# Side-chain swaps in a nanobody against a DUF4189 domain-containing protein

Target sequence: MASPAARLLATTAALSLLASGSPARAEPAGPNLAAGYATCYGGAKRSYFDTGAWGGEAGTYRTSTRCRDINVRNASEFGTEACVVFVDRTDACNYLTYLPANSGFVTVATNVRDGVSFRIRFSNLRYEYEPLEAYHAF

Starting nanobody: EVQLVESGGGLVQPGGSLRLSCTASGMISSFFLMGWYRQAPGNQRELAATIYSYGGPKYADSVKGRFTISRDKNTVYLQMNSLKPEDTAVYYCHLKQVDRRGYIVEYWGQGTQVTVSS

The starting nanobody sits against the target's strand residues Glu81, Tyr98 and Arg121 and a loop running from Ser123 to Tyr127. Numbering is sequential along each chain and follows no antibody scheme. All structures and outcomes here are computed, and no binding has been measured. Each mutant is compared with the parent sequence, the best design so far.

## 1. F31I and Y103D

The binder's Phe31, in CDR1, rests on the target's Glu81, Leu96 and Tyr98. Its Tyr103, in CDR3, hydrogen-bonds to Arg121. Statement: F31I with Y103D would impair predicted recognition of the target. True?

Result: True, predicted recognition is impaired. No reliable pose emerges. Aspartate could in principle pair with arginine, but losing two aromatic rings may cost more.

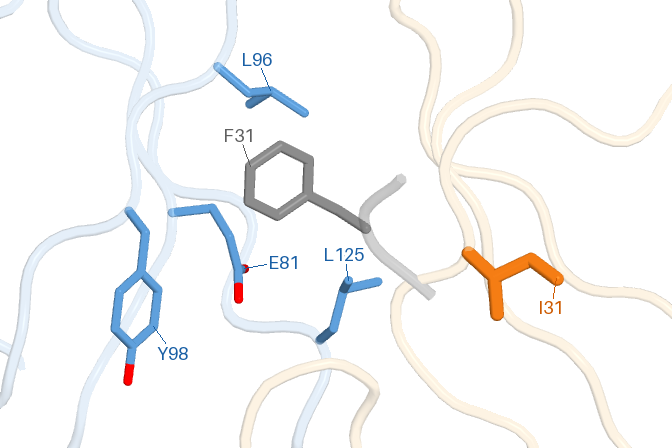
F31I overlaid on the parent's pose near Glu81, Leu96 and Tyr98, with the old side chain gray, the new one orange and target residues blue. Dashes in these pictures mark polar contacts in a single prediction; the text goes by what most predictions agree on, which may be fewer bonds.

## 2. F32E and G56I

The binder's Phe32 (CDR1) only grazes the target's Leu125, and Gly56 (CDR2) has no lasting contact. If you tried F32E with G56I, what outcome for predicted binding would you anticipate?

Result: A decline. The mutant cannot be placed with confidence, and the sparse original contacts do not explain why.

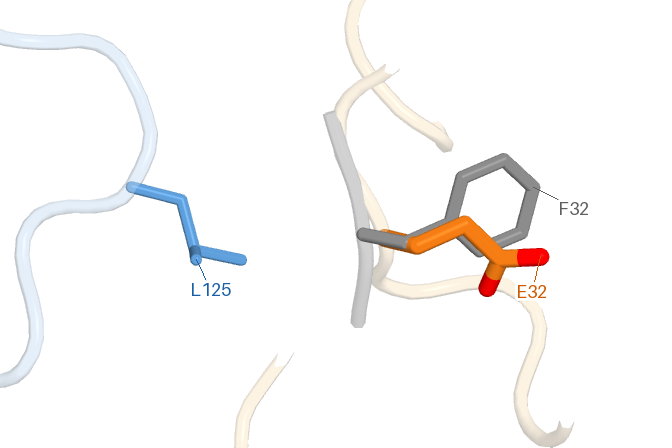
F32E overlaid on the parent's pose near the target's Leu125.

## 3. F31L, Y52E and Y54N

In the binder's CDR2, Tyr52 hydrogen-bonds to the target's Glu81 and lies against Leu125 and Arg126, while Tyr54 shares Tyr98 with Phe31. Rate F31L, Y52E and Y54N together: helps, hurts, or neutral?

Result: Hurts, by prediction. The pose becomes uncertain, perhaps because three rings leave one patch at once.

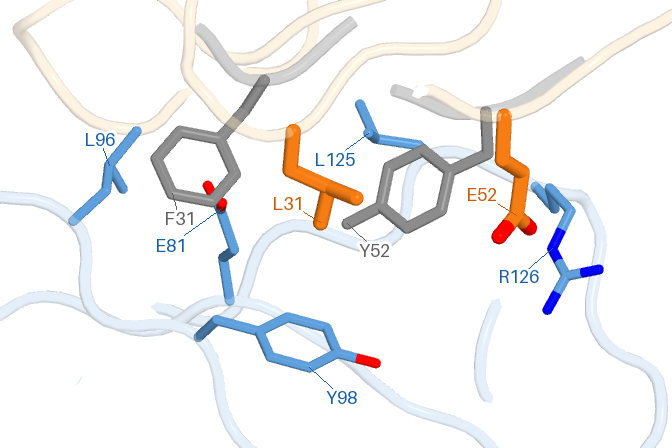
F31L and Y52E with the target's Glu81, Tyr98, Leu125 and Arg126.

## 4. T50E and Y103R

The binder's Thr50 (CDR2) has no regular partner, while Tyr103 leans on and hydrogen-bonds to the target's Arg121. Would T50E with Y103R make the binder better?

Result: Probably, yes, and by a large predicted margin. Glu50 forms a salt bridge with the target's Arg126. Arg103 sits near the like-charged Arg121, and the binder's Lys96 loses its packing against Tyr127. The salt bridge is the likeliest benefit, though neither swap is tested alone. This mutant becomes the parent sequence.

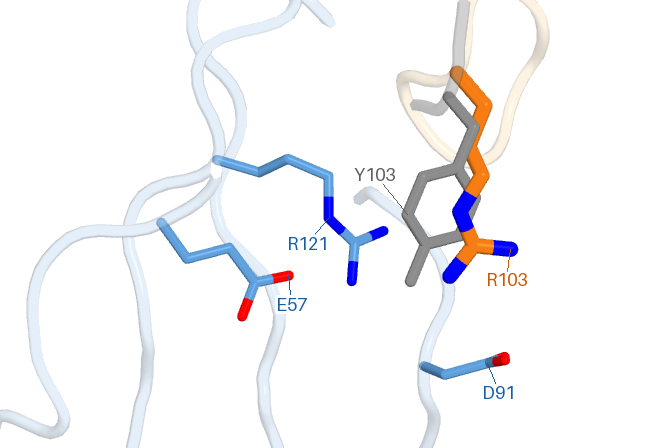
Y103R with the target's Glu57, Asp91 and Arg121.

## 5. Y54W and R103Y

The binder's Tyr54 rests on the target's Tyr98, and Arg103 lies near Arg121. What happens to predicted affinity when Y54W and R103Y are introduced?

Result: Predicted affinity falls sharply. No dependable pose remains. Tryptophan may be too bulky here, but the return to Tyr103 could also contribute.

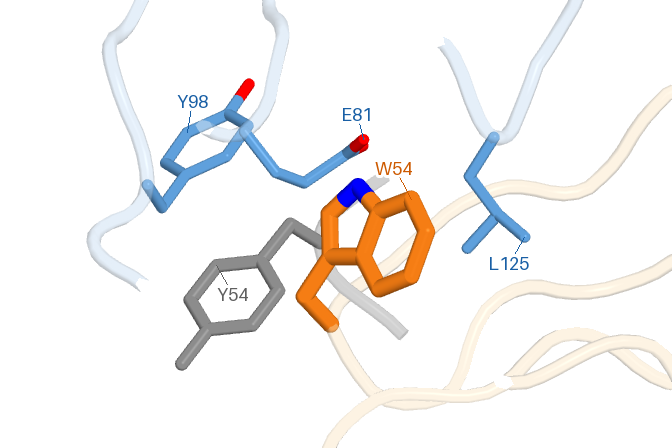
Y54W overlaid on the parent's pose near the target's Glu81, Tyr98 and Leu125.

## 6. R103P and I104L

In the binder's CDR3, Arg103 neighbors the target's Arg121 and Ile104 presses against Leu125. Statement: R103P with I104L would impair predicted recognition. True?

Result: True, predicted recognition is severely impaired. The binder finds no clear placement. Proline restricts the backbone and leucine branches differently from isoleucine, so either might disturb the loop's fit.

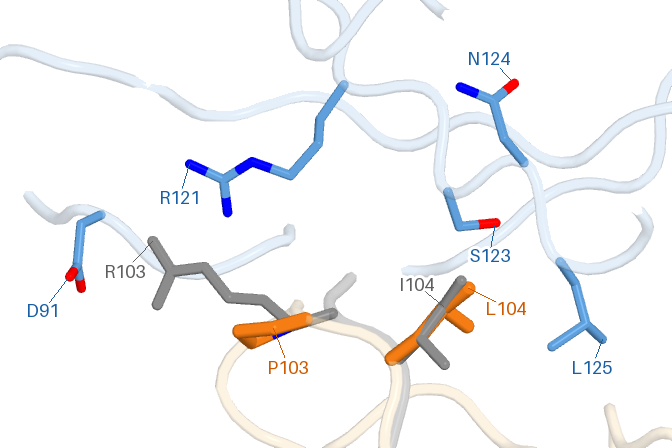
R103P and I104L overlaid on the parent's pose near the target's Arg121, Ser123 and Leu125.

## 7. L33V and R103N

The binder's Leu33 (CDR1) touches the target's Leu125 and Arg126, and Arg103 sits by Arg121. If you tried L33V with R103N, what would you anticipate for modelled binding?

Result: A steep decline. The pose is unresolved. Valine may be too short to reach the target loop, and removing the like-charge pair evidently does not compensate.

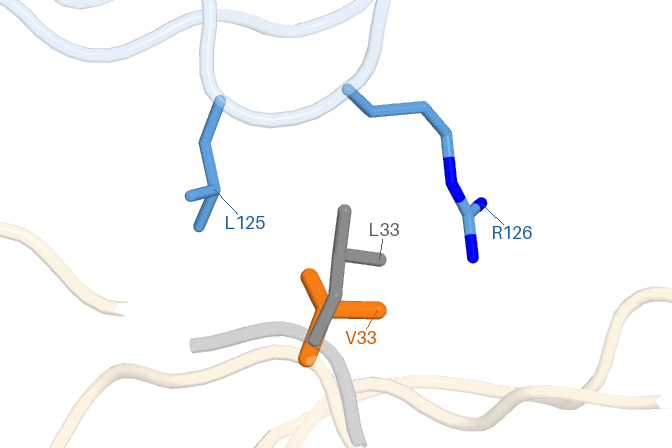
L33V overlaid on the parent's pose near the target's Leu125 and Arg126.

## 8. L33I, R101F and G102R

The binder's Leu33 meets the target's Leu125 and Arg126. In CDR3, Arg101 makes a salt bridge with Asp91 and a backbone hydrogen bond to Arg121, while Gly102 brushes Cys93, Arg121 and Ser123. Rate L33I, R101F and G102R together: helps, hurts, or neutral?

Result: Hurts badly, by prediction. No trustworthy complex forms. Phenylalanine cannot keep the salt bridge, and arginine may crowd the space glycine leaves.

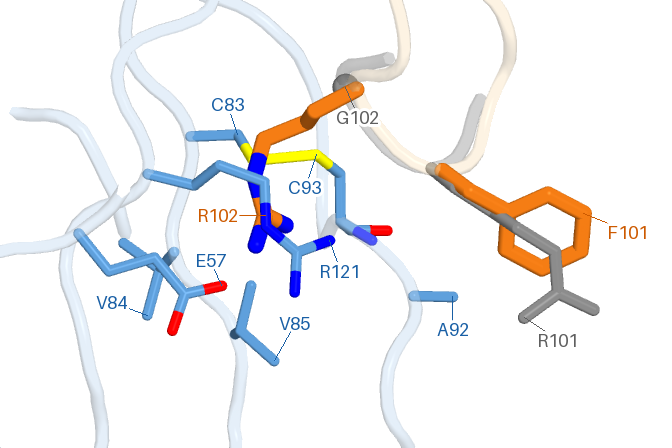
R101F and G102R overlaid on the parent's pose near the target's Glu57, Cys93 and Arg121.

## 9. Y52E, Y54R and R103Y

The binder's Tyr52 touches the target's Glu81, Leu125 and Arg126, Tyr54 touches Tyr98, and Arg103 is near Arg121. Would Y52E, Y54R and R103Y make the binder better?

Result: Probably not; it looks worse in the prediction. Glu52 forms a salt bridge with Arg126, Arg54 lies against Tyr98, and Tyr103 hardly reaches Arg121. With Glu50 already there to pair with Arg126, a second acid may not repay Tyr52's lost packing and hydrogen bond.

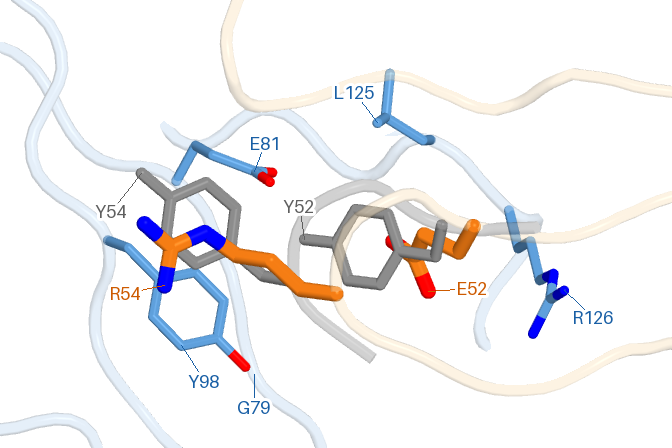
Y52E and Y54R with the target's Glu81, Tyr98, Leu125 and Arg126.

## 10. G102D and I104W

The binder's Gly102 skims the target's Cys93, Arg121 and Ser123, and Ile104 contacts Leu125. What happens to predicted affinity when G102D and I104W are introduced?

Result: Predicted affinity falls a long way. The placement is unreliable, possibly because both swaps add bulk where CDR3 approaches the target.

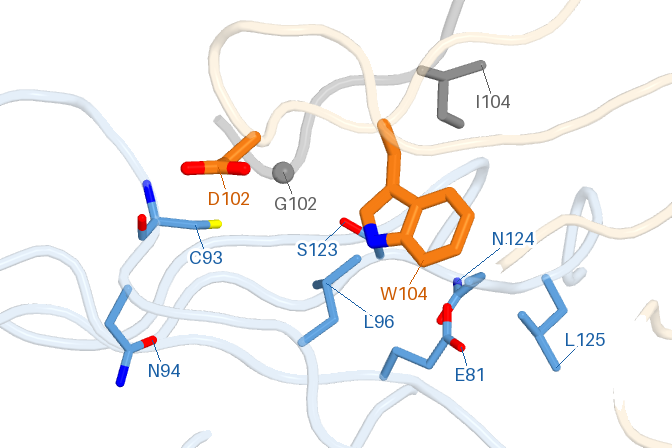
G102D and I104W with the target's Cys93, Ser123 and Leu125.

## 11. Y52M, Y54K and K58F

In the binder's CDR2, Tyr52 contacts the target's Glu81, Leu125 and Arg126, Tyr54 rests on Tyr98, and Lys58 just reaches Arg126. Statement: Y52M, Y54K and K58F would impair predicted recognition. True?

Result: Not true; predicted recognition improves. The pose shifts, with Met52 settling against Phe78, Gly79 and Arg126, and Phe58 against Phe78 and Arg126. Lys54 makes a salt bridge with Glu81, plus packing and a backbone hydrogen bond with Tyr98.

The binder's Phe31 gains Thr80, Ser123 and Leu125. Both it and Val98 leave the target's Leu96, and the binder's Arg100 loses a backbone hydrogen bond with Cys93. Covering Phe78 while pairing charges at Glu81 plausibly outweighs these losses. All three swaps enter the parent sequence.

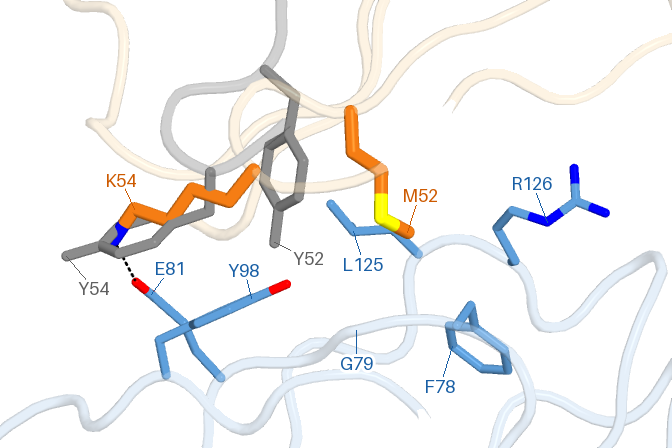
Y52M and Y54K with the target's Phe78, Glu81, Tyr98 and Arg126.

## 12. F31T, V98T and G102S

The binder's Phe31 now spans the target's Thr80, Glu81, Tyr98, Ser123 and Leu125. In CDR3, Val98 touches Ser123, and Gly102 grazes the target's Trp54 and Arg121. If you tried F31T, V98T and G102S, what would you anticipate for predicted binding?

Result: A large decline. Thr31 hydrogen-bonds to Glu81 but loses the ring's other partners. Thr98 keeps Ser123, and Ser102 meets Arg121. Small polar contacts seem a poor substitute for broad aromatic packing.

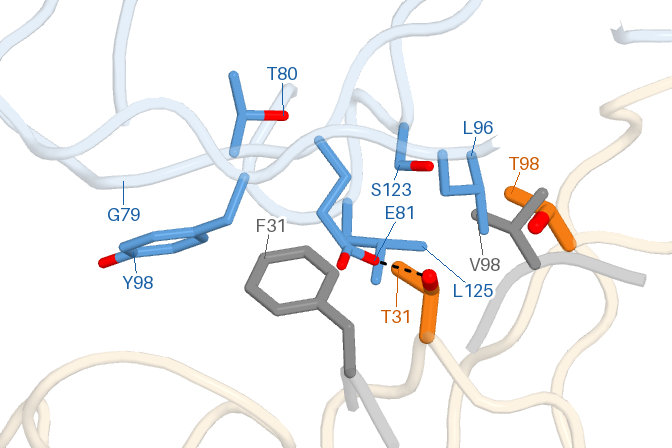
F31T and V98T with the target's Glu81, Tyr98, Ser123 and Leu125.

## 13. E50F and I104Y

The binder's Glu50 pairs with the target's Arg126, and Ile104 nestles against the target's Trp54, Leu125 and Tyr127. Rate E50F with I104Y: helps, hurts, or neutral?

Result: Hurts greatly, by prediction. No convincing pose survives. The salt bridge is no longer possible, and tyrosine may not fit isoleucine's niche.

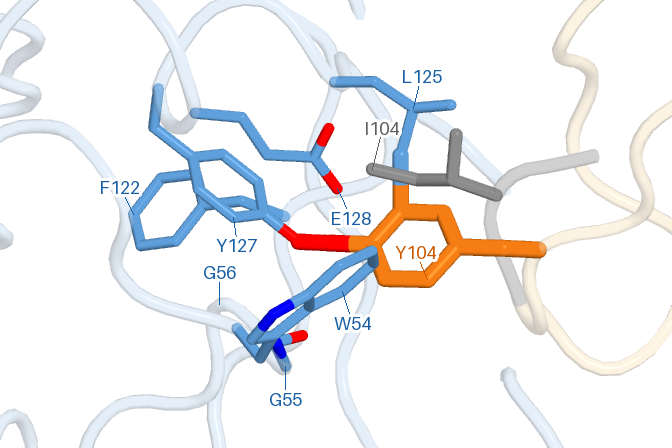
I104Y with the target's Trp54, Leu125 and Tyr127.

## 14. F31L and F32K

The binder's Phe31 covers the patch between the target's Thr80, Tyr98 and Ser123, while Phe32 only brushes Leu125. Would F31L with F32K make the binder better?

Result: Probably not; it looks much worse in the prediction. Leu31 keeps every partner except Ser123, and Lys32 still grazes Leu125, but the binder's Met52 loses Phe78 and Arg126. The CDR1 rings may help position CDR2.

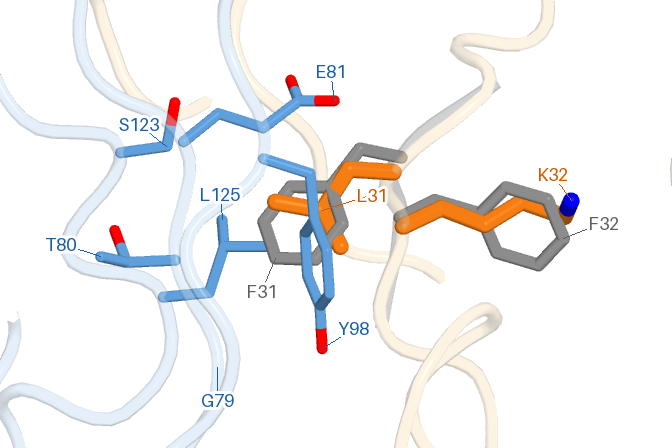
F31L and F32K with the target's Thr80, Tyr98, Ser123 and Leu125.

## 15. G55M and F58D

In the binder's CDR2, Gly55 lightly touches the target's Tyr98, and Phe58 lies against Phe78 and Arg126. What happens to predicted affinity when G55M and F58D are introduced?

Result: Predicted affinity falls steeply. The pose is again uncertain. Aspartate might attract Arg126 but would cover Phe78 poorly, and replacing glycine may strain the loop.

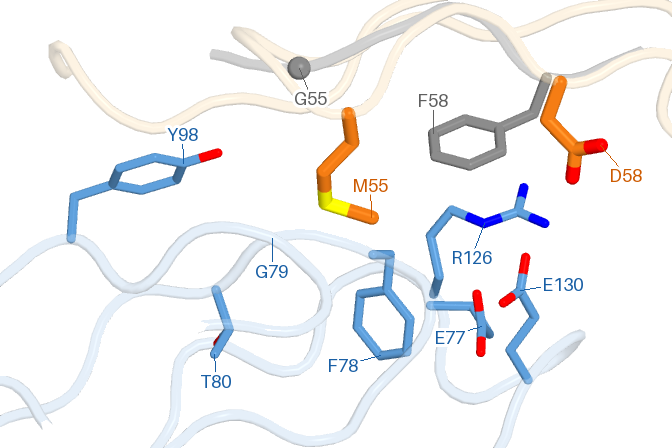
G55M and F58D overlaid on the parent's pose near the target's Phe78, Tyr98 and Arg126.

## The best design and what the target wants

The best design, mutant 11, carries T50E, Y52M, Y54K, K58F and Y103R. It is confidently modelled and predicted to be far better than the start.

Final sequence: EVQLVESGGGLVQPGGSLRLSCTASGMISSFFLMGWYRQAPGNQRELAAEIMSKGGPFYADSVKGRFTISRDKNTVYLQMNSLKPEDTAVYYCHLKQVDRRGRIVEYWGQGTQVTVSS

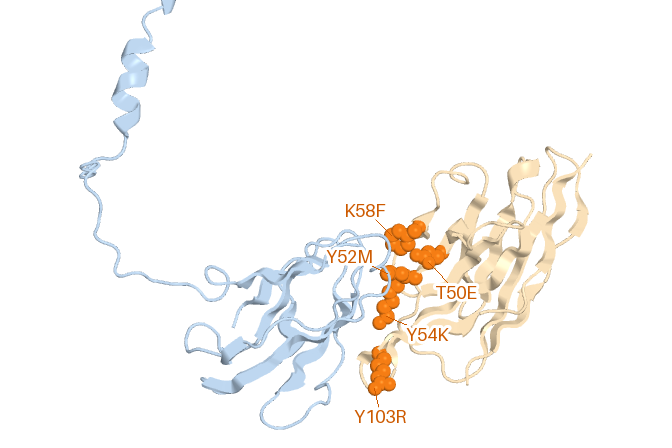
The whole final complex, target pale blue and binder pale orange, with side chains that differ from the start as orange spheres.

The predictions favor opposite charges at two target residues: an acid at binder position 50 for Arg126 and lysine at 54 for Glu81. They also favor hydrophobic cover, with Met52 and Phe58 on the target's Phe78 and Arg126, a broad ring at 31, and the aliphatic Leu33 and Ile104 around Leu125.

The binder's Lys96 adds a hydrogen bond to the Leu125 backbone and a salt bridge with Glu128, although its Glu106 sits near that same acid. Framework residues Tyr37 and Leu47 engage the target's Tyr129. Why mutants replacing Arg103 all fare worse is unclear from the contacts.

The predictions argue against shrinking Phe31, replacing Phe32 with a charge, putting acids at 52 or 58, enlarging Ile104, or replacing the glycines at 55, 56 and 102. Every swap comes with others, so these preferences are inferred from combinations.